Student: The target is a GTP-binding protein: MKKCTILVTGSRSINSDADMLKIHDLLDSCSDQIISQGKLLDALIHGDAVGVDRICAEWCTPRSVIPKSFPIPQDYYDKYGKGAGVRRNQDMLEHLLELRAKGQDVYGLAFWDGSSNGTRDMITRMKASGLAVQVHLLGKPKSKRLI

The starting nanobody, numbered sequentially along its chain, is: QVQLQESGGGLVQAGGSLRLSCAASERNYRIKFIGWFRQGPGKEREFAAAIYAYGRLTYYADSVKGRFTISRDNDKNTVYLQMNSLKPDDTAVYYCAARRGTSRDGLRNPNKYNYWGQGTQVTVSS

A model of the two together, with the target as the first chain:
């Protein structure tokens, strides 16, 4: 059976109950499509950040999908400073590309507030690597009427 | 096909406590909400509580808030309703129900639930 792995990326601001339910529904739909093709969704790669990453990891818990967590390593802050998160994201992408080279089907799934730079960068990197990437715009602007 | 089995009902004095259990016969990842409904003598079936299967989202009818707590044990595929400070008005048949999909629209509407248990009687004496 052909194995599939999804890399998820997304804005930390996407963390509401409505966002969680929407993301879980989208993940269910993605999983159903993979299963209908006779494939196995084996793992979900995430960065272990608050928001999208944690929501997606929770989706894996009652399933046979392995949540592969990539928290920022302690020494990355010393080595890369403000670039620690970007380097961790590159590690996630490199891992996914290794799986593709070993014969897995691999996909990118982004949940983006439309403005966060980290998610934009990750979408760009995944597309430049030739990955199939679905981008979902989520989260509501925190605009309020000024009084 | 998911089958739901309630247990833990019975007779209890006012002010007492009971814990109801709802065991599912199999894990079904399409089921997103588990709810408790109740039907008292001469009344329509009404919502009591619901829980999202994959998170901490819980919902309560105003009449039970602060007295009832819904919880789950995913390893045992079981949902619980802890009922404290019971009143005679809590006397009812309590039904466990399961619902597919992540929509919260109609979460309190019994007609939006796909699977139902047989019910368990709770009687609260004065």
């Amino acid at each position: 059976m052909k194995k599939c792995t999804i890399l998820v990326t997304g804005s930390r601001s996407i963390n509401s109950d409505a966002d969680m339910l929407k993301i879980h529904d989208l993940l269910d739909s993605c999983s159903d499509q993979i299963i209908s093709q006779g494939k196995l969704l084996d793992a979900l790669i995430h960065g272990d950040a608050v928001g999208v990453d944690r929501i997606c990891a929770e989706w894996c818990t009652p399933r046979s999908v392995i949540p592969k967590s990539f928290p920022i390593p302690q020494d990355y802050y010393d080595k890369y400073g403000k670039g620690a998160g970007v380097r961790r994201n590159q590690d996630m992408l490199e891992h996914l590309l290794e799986l593709r080279a070993k014969g897995q089907d691999v996909y990118g799934l982004a949940f983006w507030d439309g403005s966060s730079n980290g998610t934009r960068d990750m979408i760009t990197r995944m597309k430049a690597s030739g990955l199939a990437v679905q981008v979902h715009l989520l989260g509501k602007p925190k605009s309020k009427r000024l009084i | 096909q998911v089958q739901l089995q309630e247990s833990g009902g019975g007779l209890v004095q006012a002010g007492g406590s009971l814990r109801l259990s709802c065991a599912a016969s199999e894990r079904n990842y399409r089921i997103k909400f588990i709810g408790w409904f109740r039907q008292g003598p001469g009344k329509e079936r009404e919502f009591a509580a619901a829980i999202y299967a994959y998170g901490r989202l819980t919902y309560y009818a105003d009449s039970v808030k602060g007295r009832f707590t819904i919880s789950r044990d995913n390893d045992k595929n079981t949902v619980y309703l802890q009922m404290n400070s019971l009143k005679p008005d809590d006397t009812a048949v309590y039904y466990c129900a399961a619902r597919r999909g992540t929509s919260r629209d109609g979460l309190r509407n019994p007609n939006k639930y796909n699977y139902w248990g047989q019910g368990t009687q709770v009687t609260v004496s004065s």

Tutor: Every structure and binding change here is a computational prediction, with no laboratory measurement behind it.

Student: What does the binder replacement Tyr29→Leu do? In CDR1, Tyr29 lies against target Pro62 and Arg63 and hydrogen-bonds to the Pro62 backbone.

Tutor: It is predicted to be damaging. Leucine keeps only Pro62, though binder Phe33 now meets target Leu21. Losing the hydrogen bond and the ring's reach probably explains the cost.

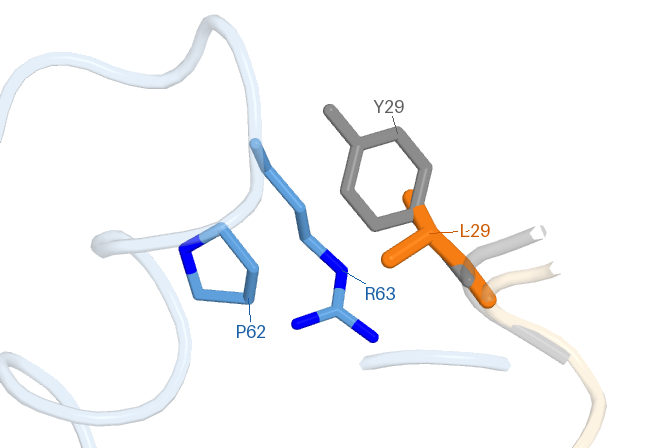
Tyr29→Leu beside target Pro62 and Arg63, with the old side chain gray, the new one orange and target residues blue. These views use one predicted model apiece and draw its polar contacts as dashes; the text counts only contacts that most of the models share.

Student: And Ser103→Gly in CDR3? The serine has no lasting target contact.

Tutor: The modelled interface deteriorates. Glycine touches nothing either, but neighboring Thr102 loses target Leu21, perhaps because the loop becomes more flexible.

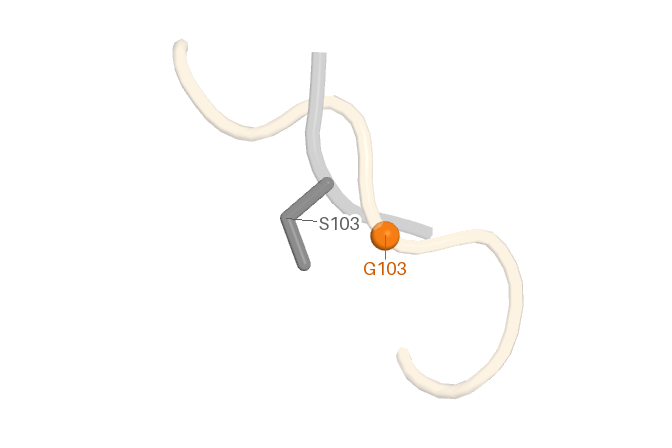
Ser103→Gly, with no target residue near enough to draw.

Student: What about Tyr29→Leu/Leu57→Pro/Thr102→Ile/Arg104→Glu? Besides Tyr29's contacts, Leu57 in CDR2 covers target Asp17, Met20 and Leu21, Thr102 meets Leu21 and Asp25, and Arg104 meets Leu21.

Tutor: This is a predicted gain, and it becomes the baseline. Ile102 adds target His24, Glu104 keeps Leu21, Pro57 keeps Asp17 and Met20, and Leu29 only grazes its partners. Binder Phe33 reaches Leu21, and Arg56 gains an Asp17 salt bridge and a hydrogen bond to the Asn15 backbone, while Arg30 loses its bridge to target Asp32. Isoleucine may suit the nonpolar patch, but this candidate cannot separate the contributions.

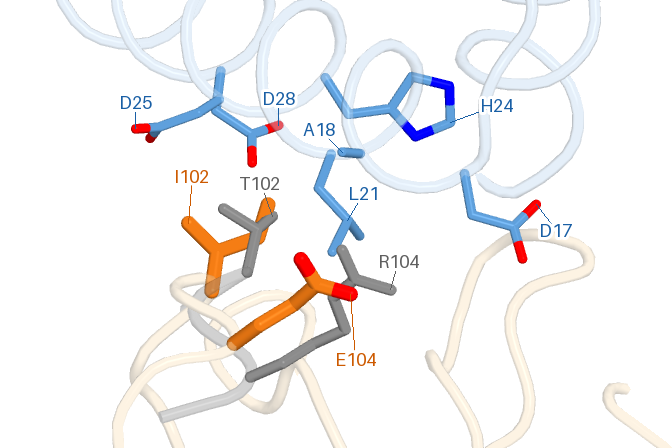
Thr102→Ile/Arg104→Glu near target Leu21, His24 and Asp25.

Student: How does Arg27→Leu/Leu29→Ile/Tyr52→Leu/Gly55→Tyr fare? Arg27 contacts target Pro62 and bonds to its backbone, Leu29 grazes Pro62 and Arg63, and Gly55 skims Met20. Tyr52 rests on Met20, Leu21 and His24, hydrogen-bonding to the histidine.

Tutor: It is expected to be a much weaker binder, with no reliable placement on the target. Losing Tyr52's ring and hydroxyl, or crowding position 55, could be responsible.

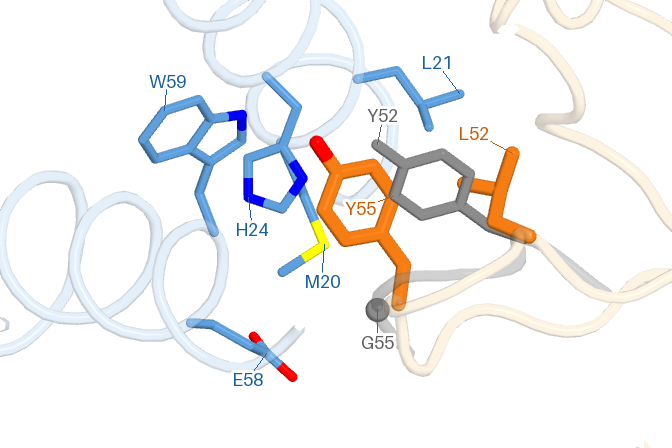
Tyr52→Leu/Gly55→Tyr laid onto the baseline's pose, near target Met20, Leu21 and His24.

Student: What of Lys32→Ser? This CDR1 lysine forms a salt bridge with target Asp28 but sits near the like-charged Arg63.

Tutor: That is expected to hurt. Serine makes no stable contact, Arg56 loses target Asn15, and Pro57 loses Met20. Binder Arg30 regains Asp32, while approaching Arg63, and Tyr54 meets His24. The Asp28 bridge seems worth the nearby repulsion.

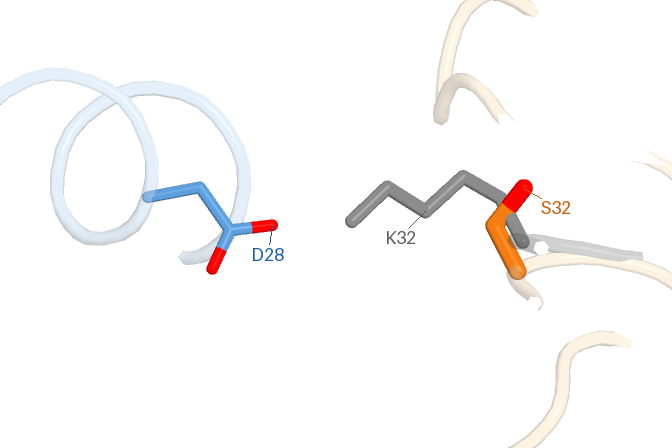
Lys32→Ser beside target Asp28.

Student: Consider Arg27→Thr/Tyr54→Asn/Arg56→Leu/Tyr59→Ala. Arg27 and Tyr54 touch target Pro62, and Tyr59 brushes Leu21. Arg56 pairs with Asp17 and Glu58, bonds to Asn15 and lies along Met20.

Tutor: The predicted loss is large, and no dependable pose emerges. Leucine cannot replace Arg56's salt bridges, a plausible cause, though the other replacements remove contacting side chains too.

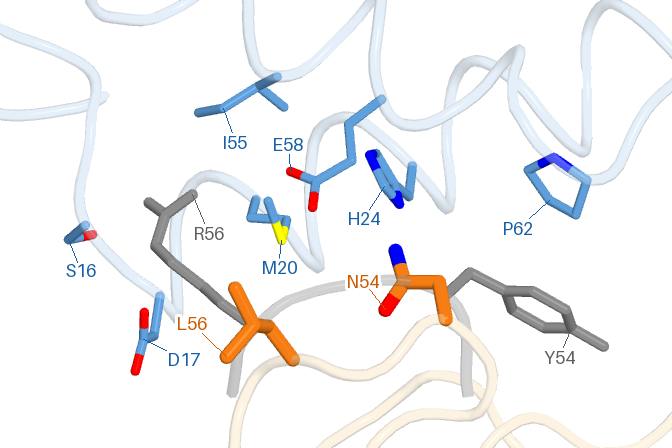
Arg56→Leu/Tyr54→Asn laid onto the baseline's pose, near target Asp17, Met20, Glu58 and Pro62.

Student: And Leu29→Ile alone, where leucine only grazes target Pro62 and Arg63?

Tutor: It is predicted to be tolerated, with essentially no change, so Leu29 stays. Isoleucine sits more snugly on both residues, and binder Arg30 regains target Asp32. Extra contacts evidently need not bring a gain.

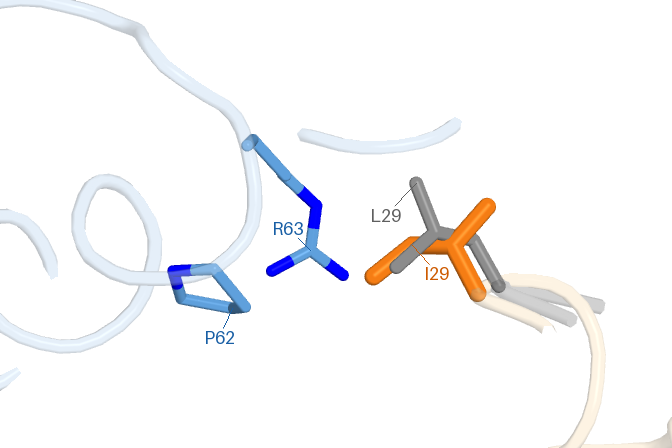
Leu29→Ile beside target Pro62 and Arg63.

Student: What does Pro57→Leu do? Proline rests on target Asp17 and Met20.

Tutor: The modelled interface deteriorates. Leucine adds Leu21, but binder Arg56 loses Asn15, Asp17 and Met20. Proline's compact, rigid ring may hold CDR2 so that its neighbor can reach them.

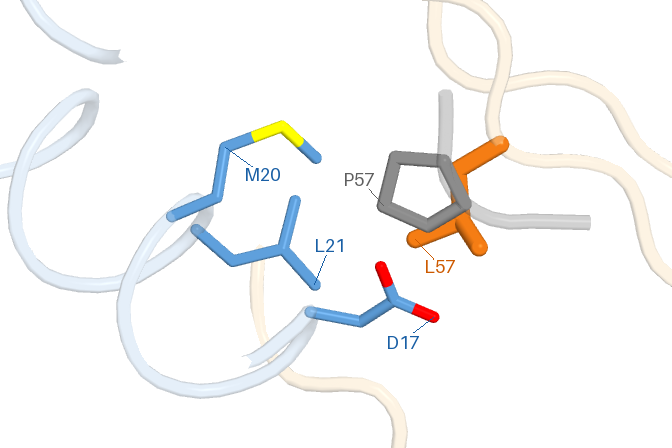
Pro57→Leu against target Asp17, Met20 and Leu21.

Student: How about Arg27→Pro/Leu29→Val/Arg56→Phe/Ile102→Thr? The first two sit by target Pro62, Arg56 bridges Asp17 and Glu58, and Ile102 covers Leu21, His24 and Asp25.

Tutor: This is predicted to be severely damaging, leaving the binding pose uncertain. Phenylalanine offers the acidic residues no charge, and threonine offers less nonpolar surface, but neither can be singled out.

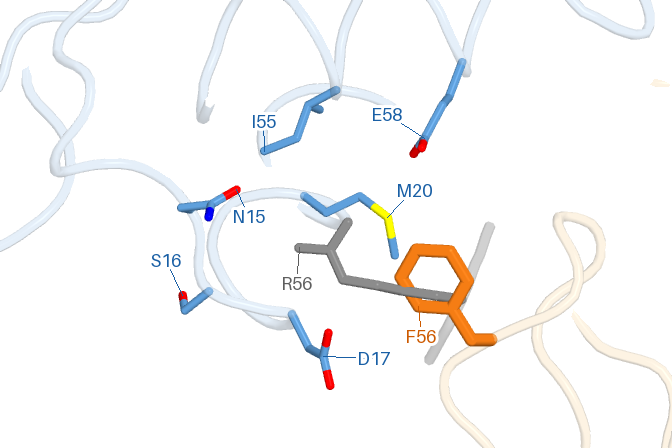
Arg56→Phe near target Asp17, Met20 and Glu58.

Student: And Phe33→Trp? This CDR1 ring leans on target Leu21.

Tutor: It is expected to help, and joins the baseline. Tryptophan keeps Leu21, while binder Tyr54 gains target His24 and Trp59, including a hydrogen bond to the Trp59 backbone. Tyr52 loses its packing against His24, Arg56 loses Asn15, and Pro57 loses Met20. The larger ring may reseat CDR2, making the benefit indirect.

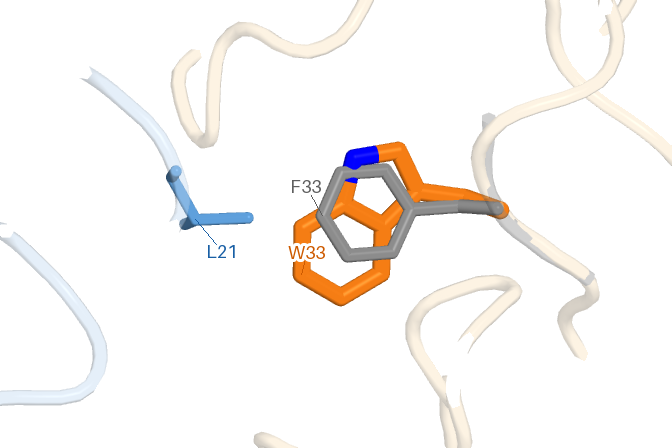
Phe33→Trp against target Leu21.

Student: What happens with Arg30→Tyr/Arg56→Phe/Pro57→Lys/Ile102→Val? Arg30 now pairs with target Asp32, and Arg56 with Asp17 and Glu58. Pro57 touches Asp17 and Leu21, and Ile102 spans Leu21, His24 and Asp25.

Tutor: A much weaker binder is expected, with no trustworthy docked structure. Both arginines' salt bridges and the proline's constraint go at once, so several causes are possible.

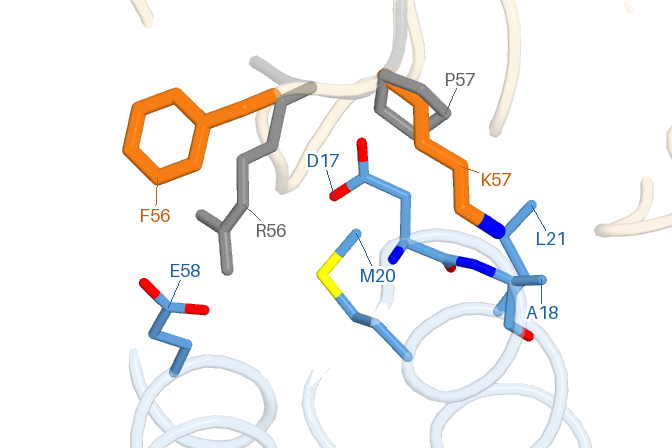
Arg56→Phe/Pro57→Lys laid onto the baseline's pose, near target Asp17, Met20, Leu21 and Glu58.

Student: What about Ala53→Ser/Gly101→Arg/Asp105→Arg/Tyr113→Trp? Ala53 is in CDR2 and the rest in CDR3, none in steady contact with the target.

Tutor: The combination is predicted to be advantageous and becomes the baseline. The new residues make no steady contacts either, so contacts don't explain it. Added positive charge might suit this acidic face, or the loops might be better supported.

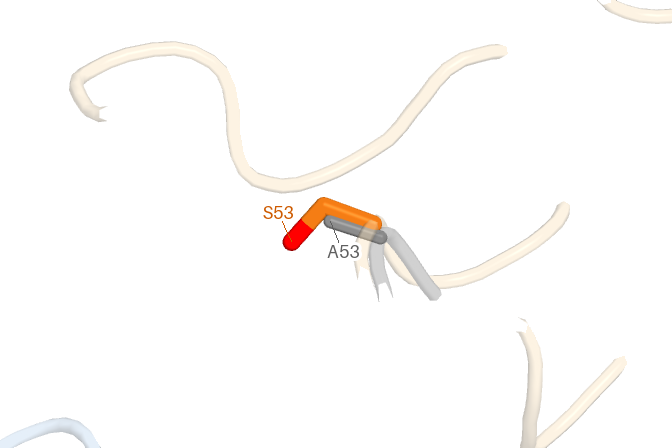
Ala53→Ser, with no target residue close enough to show.

Student: And Lys32→Tyr/Tyr54→Trp/Ile102→Lys/Glu104→His? Lys32 pairs with target Asp28, and Tyr54 nestles among His24, Glu58, Trp59 and Pro62. Ile102 and Glu104 both meet Leu21.

Tutor: The modelled interface deteriorates sharply, and no convincing pose remains. Possible culprits include the lost salt bridge, the missing Tyr54 hydroxyl and a lysine charge against Leu21.

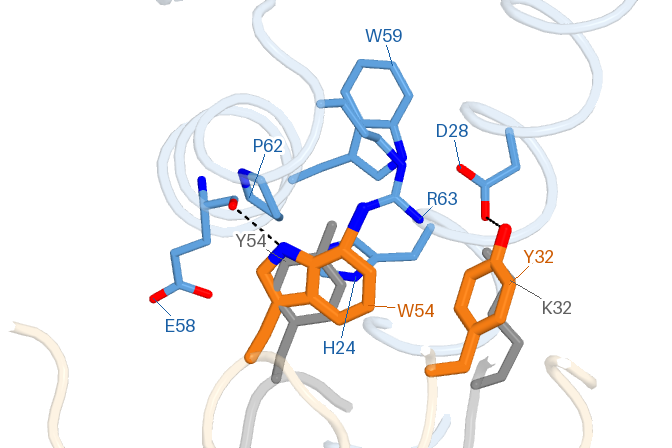
Tyr54→Trp/Lys32→Tyr laid onto the baseline's pose, near target His24, Asp28, Trp59 and Pro62.

Student: How does Pro57→His do, with proline touching target Asp17 and Leu21?

Tutor: It brings a large predicted loss, and the binder cannot be placed reliably. As with leucine, the backbone constraint goes, and a bulky polar ring may fit this spot even less well.

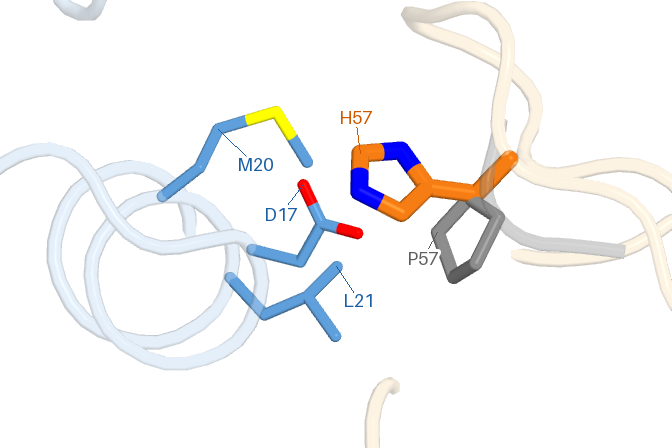
Pro57→His near target Asp17, Met20 and Leu21.

Student: And Arg27→Asn? The arginine now just skims target Pro62.

Tutor: The prediction is about unchanged, so Arg27 stays. Asparagine has no persistent contact, suggesting that this position contributes little here.

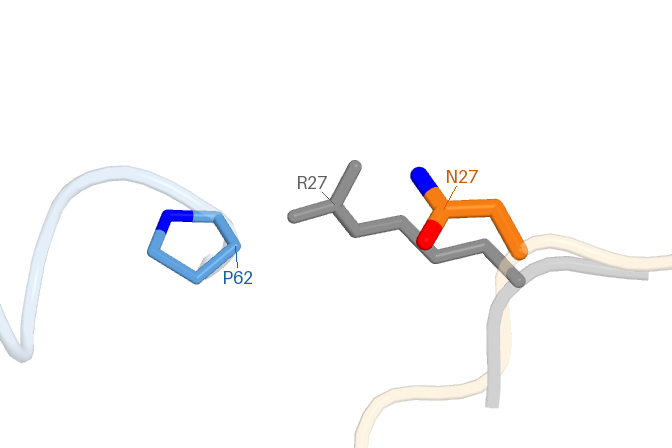
Arg27→Asn near target Pro62.

Student: Which design comes out best?

Tutor: The one carrying Tyr29→Leu/Phe33→Trp/Ala53→Ser/Leu57→Pro/Gly101→Arg/Thr102→Ile/Arg104→Glu/Asp105→Arg/Tyr113→Trp. It has a confidently modelled interface and is expected to be a far stronger binder than the start: QVQLQESGGGLVQAGGSLRLSCAASERNLRIKWIGWFRQGPGKEREFAAAIYSYGRPTYYADSVKGRFTISRDNDKNTVYLQMNSLKPDDTAVYYCAARRRISERGLRNPNKWNYWGQGTQVTVSS

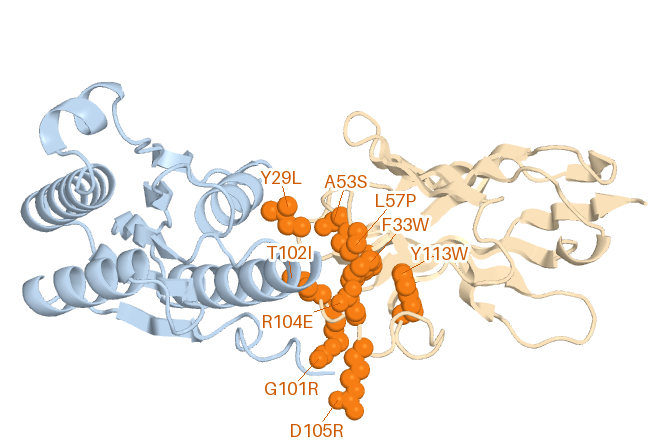
The final complex, with the target pale blue, the binder pale orange and side chains that differ from the start as orange spheres.

Student: What does this target want from a binder?

Tutor: The predictions favor nonpolar cover for the helical patch around target Met20 and Leu21, supplied by binder Trp33, Tyr52, Pro57 and Ile102. Tyrosines at 52 and 54 add hydrogen bonds to target His24 and the Trp59 backbone. Positive side chains meet the surrounding acids: binder Lys32 for Asp28, and Arg56 for Asp17 and Glu58.

Single replacements support Lys32, Trp33, Pro57 and, in the starting design, Ser103. The case for Tyr52, Tyr54, Arg56 and Ile102 rests on contacts and grouped replacements. There is some latitude by target Pro62, where Asn27 or Ile29 makes little difference. The predictions argue against removing the charge at 32 or 56, putting larger residues in place of Pro57, or introducing glycine at 103.